# Side-chain replacements in a minibinder against a HIT family hydrolase

The target is a histidine triad (HIT) family hydrolase from Gammaproteobacteria. The site is a helical surface together with the neighbouring C-terminal tail, and a 92-residue minibinder lays several strands across it.

Target sequence: MEYTLAPELARDSYHLTDWPLCEVRVMNDRQFPWFLLVPKVADVREAIDLSEDDQLQLLKESRFLCHWLKAEYQPDKLNVAALGNQVPQLHVHHIARFQTDAAWPAPVWGKQPMLPLEESEVARLQSVFADITV

Starting binder sequence: RTARITLSDGEATVRHEDKSATVLINGPPRTQGISTAAGPLIARFEREAETGNLRVNLVRDTGERVYPRTVTVPSAALPRPVVRDVPLDEDR

The target's Phe64, His67 and Trp68 form an aromatic patch, flanked by the charges of Arg63 and Glu72, while Thr133 and Val134 end the tail. All structures and binding effects here are model predictions, and experiments might show something different. Each design is made from and compared with the reference, the best design so far, which is initially the starting binder.

## 1. Ser35 to Asp, Val59 to Asn, Asp61 to Asn

The binder's Ser35, which pairs with the backbone of target Thr133, becomes Asp. Val59, which grazes target His67, and Asp61, which hydrogen-bonds to it and forms a salt bridge with target Arg63, both become Asn. The combination is predicted to impair binding, and no reliable pose emerges. Losing the charge opposite Arg63 is one plausible cause.

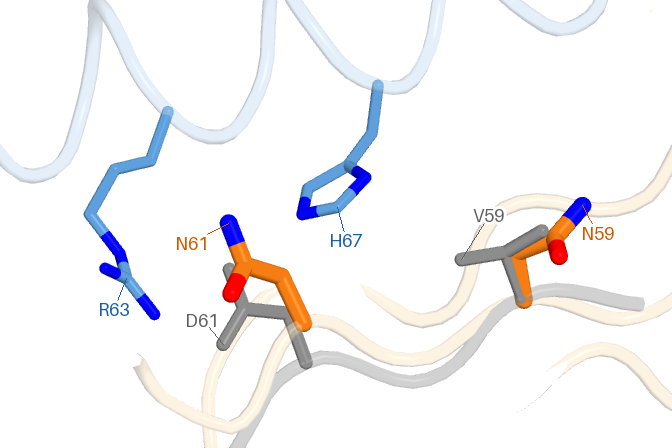
Asp61 to Asn and Val59 to Asn are overlaid on the reference pose near target Arg63 and His67, with old side chains gray, new ones orange and target residues blue. Dashes in these pictures mark polar contacts in a single prediction; the discussion ignores those that don't recur across predictions.

## 2. Arg44 to Val

Valine replaces the binder's Arg44, the salt-bridge partner of target Glu72. This is predicted to destabilize the complex, leaving the binder's placement uncertain. A short hydrocarbon has neither the reach nor the charge to meet that carboxylate, so the ion pair probably matters.

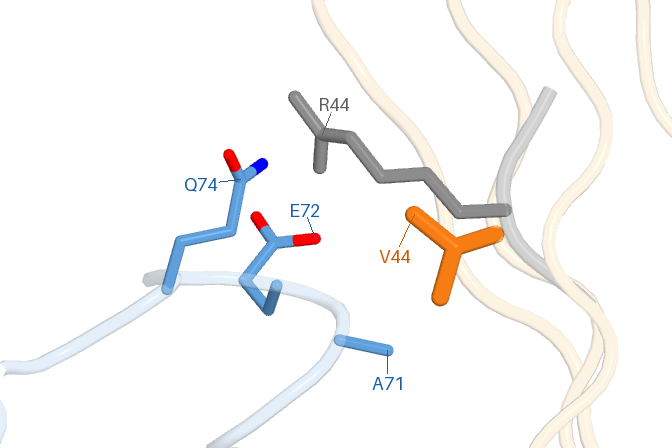
Arg44 to Val is overlaid on the reference pose beside target Ala71, Glu72 and Gln74.

## 3. Gly33 to Lys, Ser35 to Glu, Asp61 to Glu

The binder's Gly33, lying lightly against target Phe64 and the tail, becomes Lys. Glutamates replace Ser35, at the tail, and Asp61, at target Arg63 and His67. These replacements are predicted to be damaging, and the model finds no dependable arrangement. Position 61 keeps its charge, but all three residues grow, so crowding may be responsible.

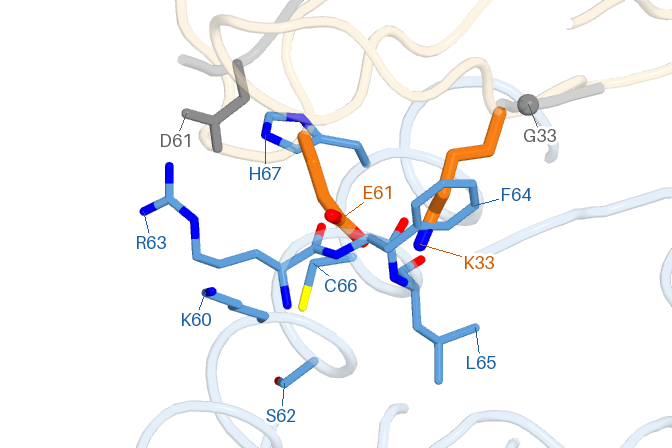
Asp61 to Glu and Gly33 to Lys are superposed on the reference pose near target Arg63, Phe64 and His67.

## 4. Lys19 to Arg

Lys19, on the binder's third strand, only brushes target Thr133 and is exchanged for Arg. The replacement is predicted to improve binding, and this design becomes the reference. Arg19 now rests against Thr133, presumably because its longer reach and flat guanidinium group offer more surface with the same charge.

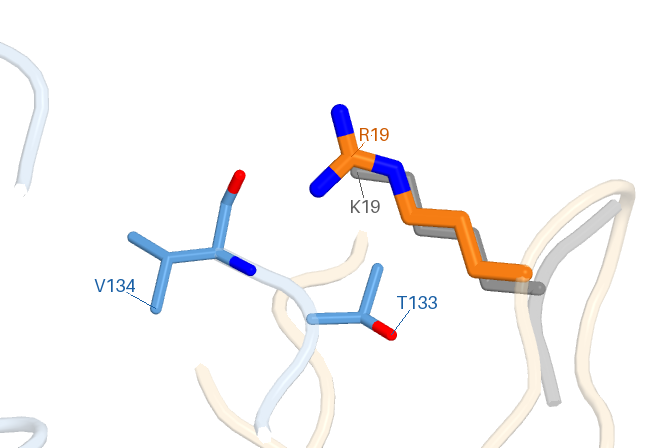
Lys19 to Arg is shown beside target Thr133 and Val134.

## 5. Arg19 to Phe, Ala21 to Val, Ile34 to Met

Phe replaces the binder's new Arg19, which lies against target Thr133. Ala21, with no lasting target contact, becomes Val, and Ile34, which grazes target Phe64 and Thr133, becomes Met. Binding is predicted to be severely impaired. Without a trustworthy pose, altered packing near the tail is only a guess at the cause.

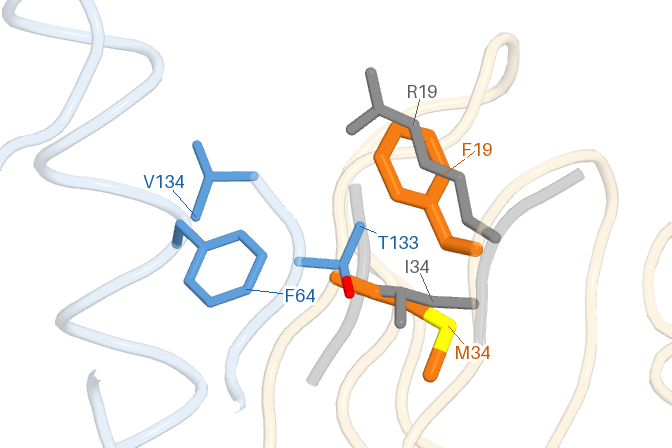
Ile34 to Met and Arg19 to Phe are overlaid on the reference pose near target Phe64, Thr133 and Val134.

## 6. Ile34 to Leu, Pro40 to Met, Val59 to Asn

The binder's Pro40, which rests on target Phe64, becomes Met. Ile34 and Val59, in marginal contact with the aromatic patch, become Leu and Asn. Together they are predicted to destabilize the complex greatly, and no convincing pose remains. The fit around Phe64 may suffer, though no single replacement can be blamed.

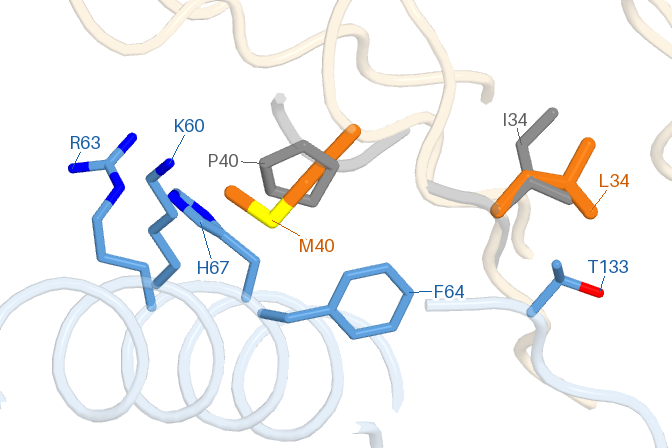
Pro40 to Met and Ile34 to Leu are shown with target Arg63, Phe64, His67 and Thr133.

## 7. Ser20 to Gln, Thr31 to Ile, Ile34 to Asn

The binder's Thr31 nestles against target Trp68, Ala71 and Glu72, hydrogen-bonding to Glu72 and, through its backbone, to Trp68. It becomes Ile, while the noncontacting Ser20 becomes Gln and the lightly engaged Ile34 becomes Asn. The set is predicted to be highly damaging, with the binding geometry unresolved. Isoleucine lacks a hydroxyl to offer Glu72, which may explain part of the loss.

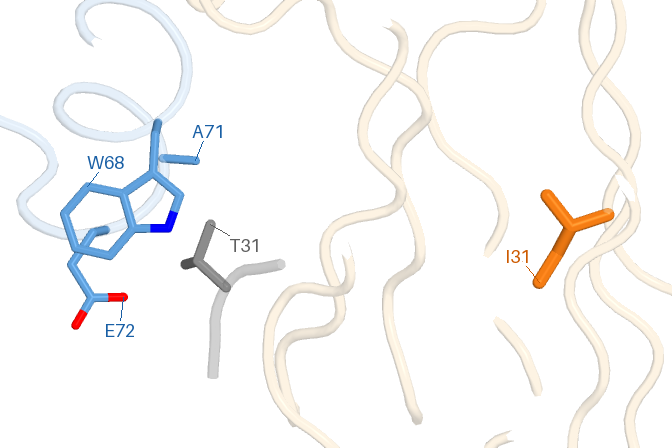
Thr31 to Ile is superposed on the reference pose against target Trp68, Ala71 and Glu72.

## 8. Pro40 to Asp, Pro81 to Asp

Aspartate replaces two binder prolines: Pro40, against target Phe64, and Pro81, in a loop with no persistent target contact. The pair is predicted to stabilize the complex, and both join Arg19 in the reference.

Asp40 still touches Phe64 and adds a salt bridge to target Arg63. Elsewhere, the binder's Arg30 gains hydrogen bonds to the side chain and backbone of target Ser127 and a salt bridge to Asp131. The binder may be settling a little differently, though either replacement could contribute.

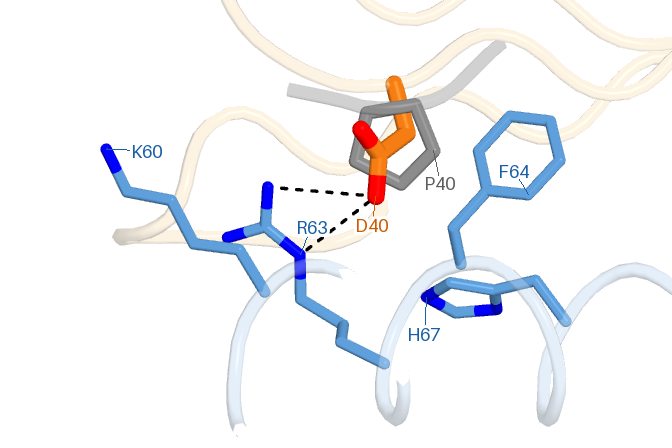
Pro40 to Asp is shown among target Lys60, Arg63, Phe64 and His67.

## 9. Arg30 to Glu, Gln32 to Arg, Val83 to Thr

Glu replaces the binder's Arg30, which engages target Ser127, Val128 and Asp131. Gln32, also against Asp131, becomes Arg, and the noncontacting Val83 becomes Thr. This design is predicted to impair binding.

Glu30 makes no lasting contact, Arg32 only skims the target, and the bridge from binder Asp40 to target Arg63 disappears. Charge reversal near Asp131 is the likely problem, and an arginine two positions along apparently cannot compensate.

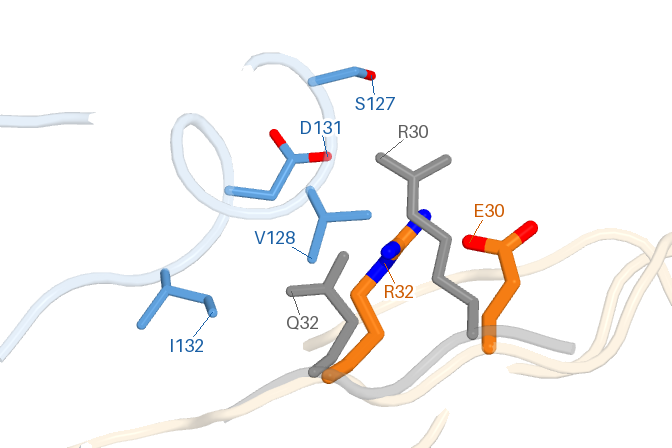
Gln32 to Arg and Arg30 to Glu are shown with target Ser127, Val128, Asp131 and Ile132.

## 10. Val66 to Ile

The binder's Val66 sits against target His67, and Ile enlarges it by one carbon. The predicted effect is a strongly destabilized complex. Ile66 still meets His67, but target Arg63 loses its salt bridge with binder Asp40 and its packing with Asp61. The extra bulk may nudge the sheet in this particular reference.

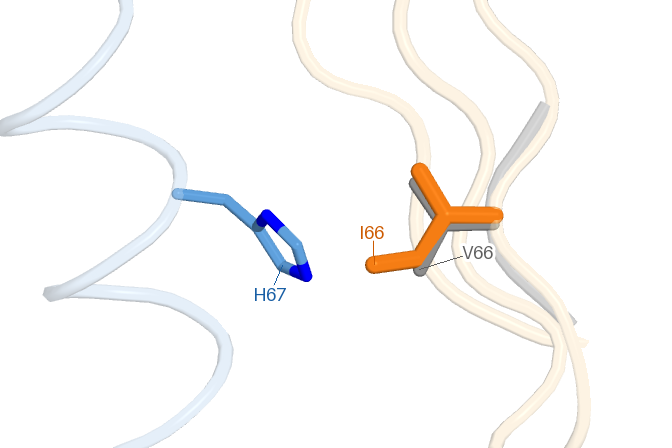
Val66 to Ile is shown against target His67.

## 11. Ile34 to Ala, Arg60 to Phe, Ala77 to Arg

The binder's Ile34, in glancing contact with target Phe64 and Thr133, shrinks to Ala. Arg60 and Ala77, neither steadily touching the target, become Phe and Arg. The combination is predicted to improve binding greatly, and all three enter the reference.

The contacts do not explain the gain. Ala34 remains marginal, Phe60 and Arg77 stay off the target, and binder Gln32 and Ser35 lose some packing. Even Asp40's bridge to target Arg63 goes, so it appears dispensable. A small residue at 34 might help its strand settle against the tail, but that effect is not isolated.

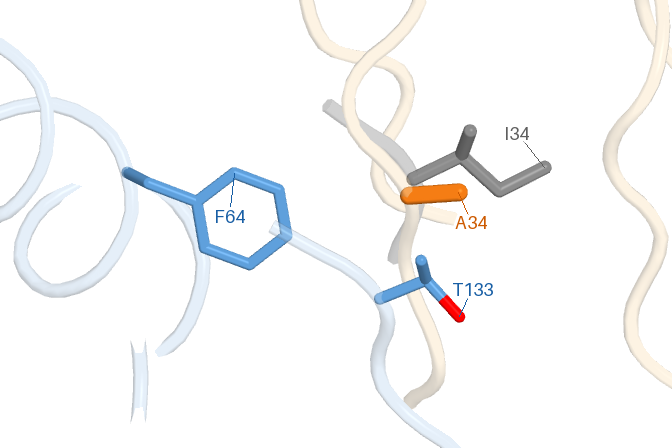
Ile34 to Ala is shown near target Phe64 and Thr133.

## 12. Gln32 to Lys, Ala34 to Met, Arg44 to Met

The binder's Gln32 and Ala34, both in faint contact with the target, become Lys and Met, and another Met replaces Arg44 opposite target Glu72. This is predicted to be very damaging, and the binder cannot be placed reliably. As in design 2, removing Arg44's charge is a likely contributor, and renewed bulk at 34 may add to it.

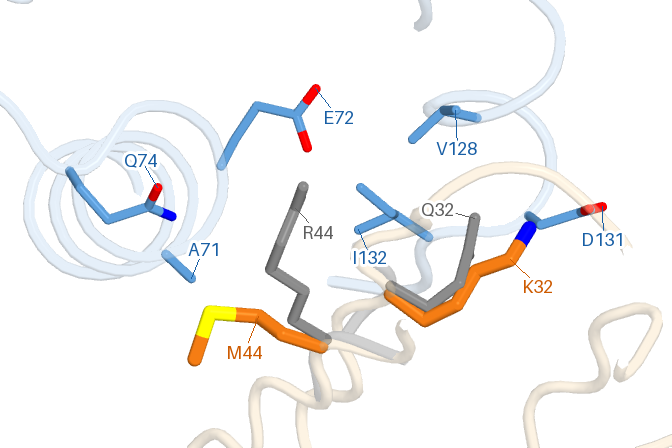
Gln32 to Lys and Arg44 to Met are overlaid on the reference pose near target Glu72, Val128 and Asp131.

## 13. Val66 to Ile

Ile again replaces the binder's Val66 against target His67, now in the reference carrying Ala34, Phe60 and Arg77. Here it is predicted to be tolerated, with binding essentially unchanged, and the reference keeps Val. Ile66 preserves the His67 contact. The contrast with design 10 suggests that the cost of this replacement depends on the surrounding sequence.

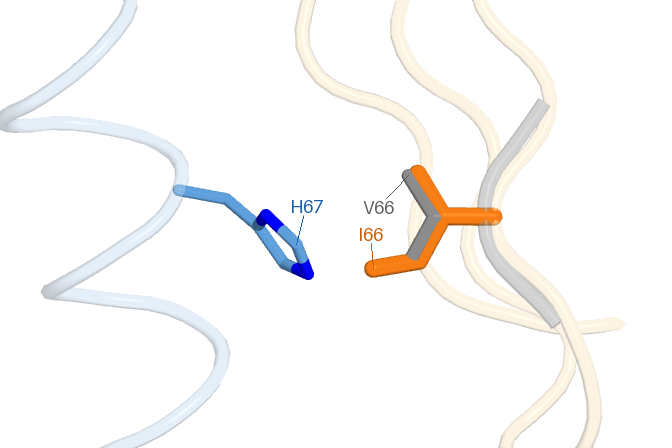
Val66 to Ile is shown beside target His67.

## 14. Arg84 to Val

Arg84, on the binder's eighth strand and without a regular target partner, becomes Val. The replacement is predicted to impair binding sharply. Val84 makes no contact either, although binder Arg30 loses its hydrogen bond to the side chain of target Ser127. The effect is presumably indirect, through the binder's conformation or charge.

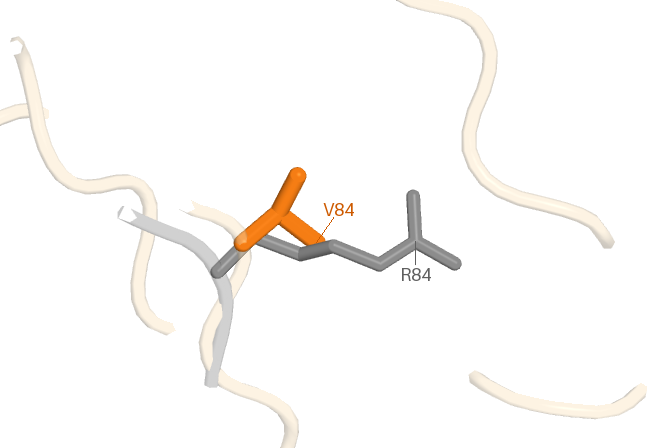
Arg84 to Val is shown with no target residue close enough to draw.

## 15. Arg1 to Glu, Glu11 to Arg, Arg84 to Val

Arg84 to Val returns with two charge reversals, Arg1 to Glu and Glu11 to Arg, all at binder positions lacking steady target contacts. The complex is predicted to be greatly destabilized, and its geometry becomes uncertain. Val84 could account for much of this, given its effect alone.

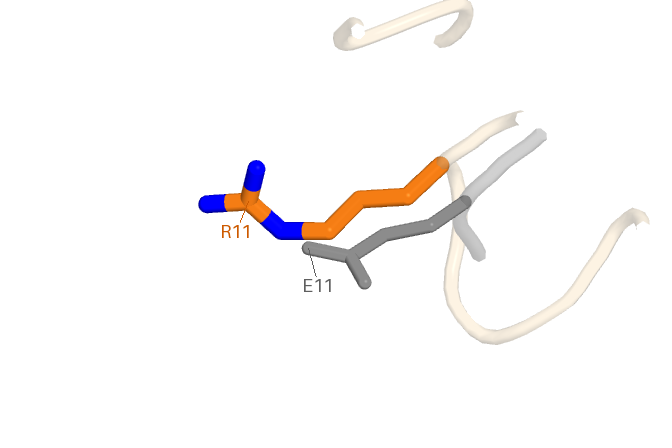
Glu11 to Arg is overlaid on the reference pose, with no target residue nearby.

## 16. Val66 to Ile, Pro68 to Glu

The binder's Val66, on target His67, becomes Ile, while Pro68, a noncontacting residue of the same strand, becomes Glu. The pair is predicted to be strongly damaging. Ile66 stays on His67, but binder Arg30 loses its hold on the backbone of target Ser127. Since Ile66 alone is tolerated in this reference, suspicion falls on losing the proline's backbone restraint, or on the combination.

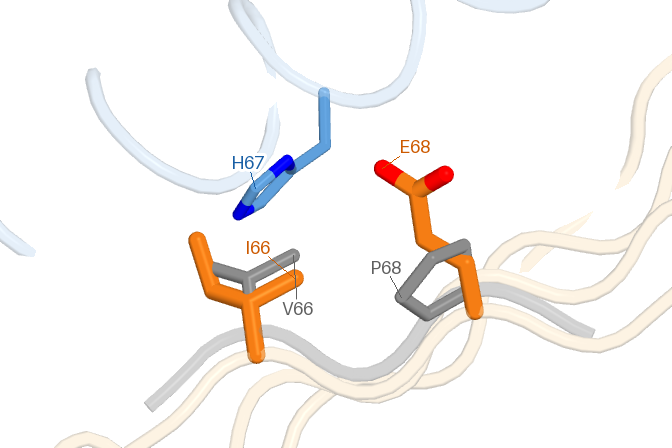
Val66 to Ile and Pro68 to Glu are shown with target His67.

## 17. Pro74 to Asp

Asp replaces Pro74, a binder loop residue with no sustained target contact. A large impairment of binding is predicted, with no well-defined pose. The interface contacts offer no explanation, although proline may help hold this loop in shape.

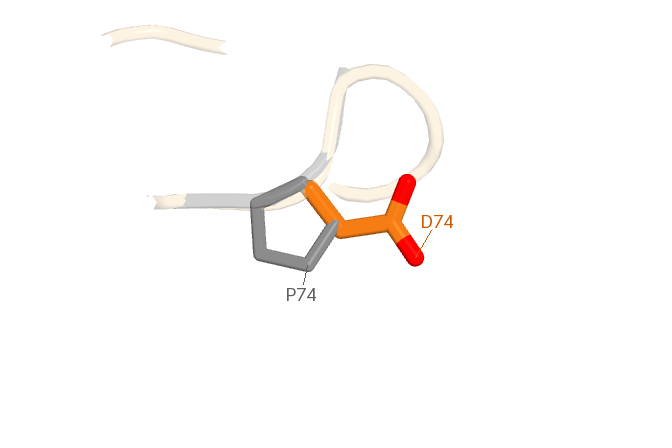
Pro74 to Asp is superposed on the reference pose, with no target residue within drawing range.

## 18. Glu17 to Leu, Val66 to Ile

The binder's Glu17, a loop residue off the interface, becomes Leu, alongside Val66 to Ile at target His67. Together they are predicted to destabilize the complex markedly. The His67 contact survives, while binder Arg30 again loses its hydrogen bond to the backbone of target Ser127. Design 13 points to an indirect effect of Leu17, alone or with Ile66.

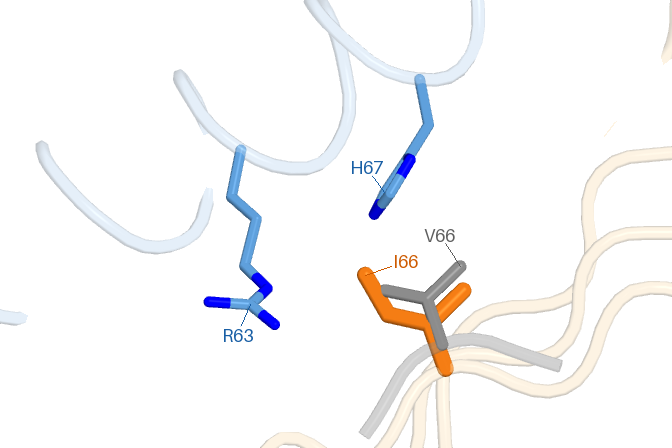
Val66 to Ile is shown near target Arg63 and His67.

## 19. Leu24 to Pro, Glu90 to Gln

Leu24, in the binder's third strand, becomes Pro, and Glu90, near its C-terminus, becomes Gln; neither has a stable target contact. The replacements are predicted to be damaging. Both new residues also stay off the target. Proline lacks the amide hydrogen used in strand pairing, so it may disturb the sheet.

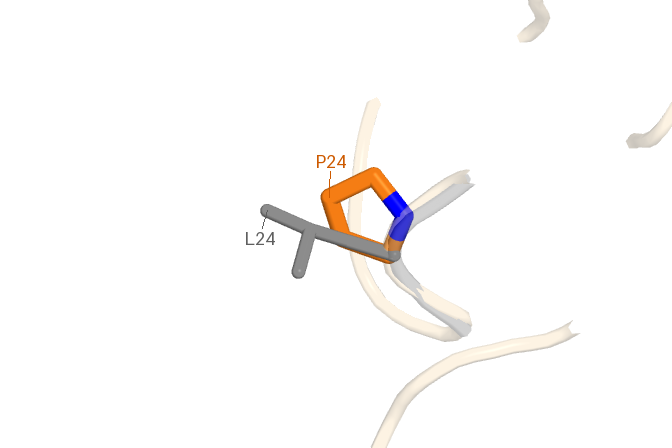
Leu24 to Pro is shown with no target residue in range.

## What the target wants from a binder

Design 11 is the best overall and is predicted to bind far better than the start. It carries Lys19 to Arg, Ile34 to Ala, Pro40 to Asp, Arg60 to Phe, Ala77 to Arg and Pro81 to Asp.

Final binder sequence: RTARITLSDGEATVRHEDRSATVLINGPPRTQGASTAAGDLIARFEREAETGNLRVNLVFDTGERVYPRTVTVPSARLPRDVVRDVPLDEDR

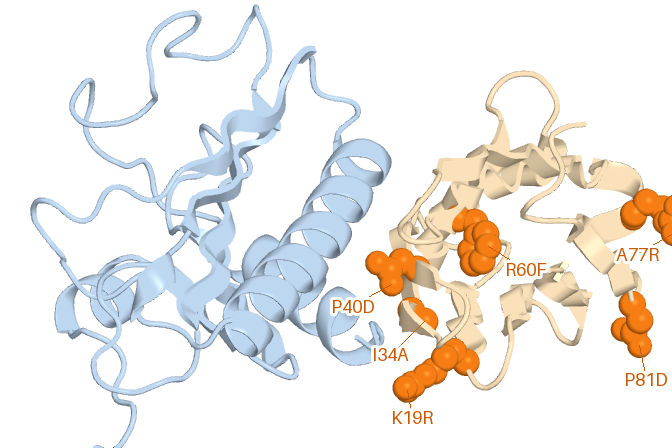
The final complex is shown with the target pale blue, the binder pale orange and side chains that differ from the start as orange spheres.

The predictions favor compact side chains over the target's aromatic patch: binder Ile42 across Phe64, His67 and Trp68, Val59 and Val66 on His67, and Asp40 against Phe64. Around them they favor complementary polar groups, with binder Arg44 and the Thr31 hydroxyl meeting target Glu72, Asp61 meeting Arg63 and His67, and Arg30 meeting Ser127 and Asp131. At the tail, binder Gly33 and Ser35 pair with the backbone of target Thr133 while Arg19 leans against it. Small residues appear preferable at binder positions 33 to 35, although that evidence comes entirely from combined replacements.

The predictions argue against removing Arg44's charge and, less directly, against disturbing Arg30, Thr31 or Asp61. Enlarging Val66 to Ile brings no predicted gain. They also favor keeping binder Pro74 and Arg84, a reminder that a residue off the interface is not necessarily free to change.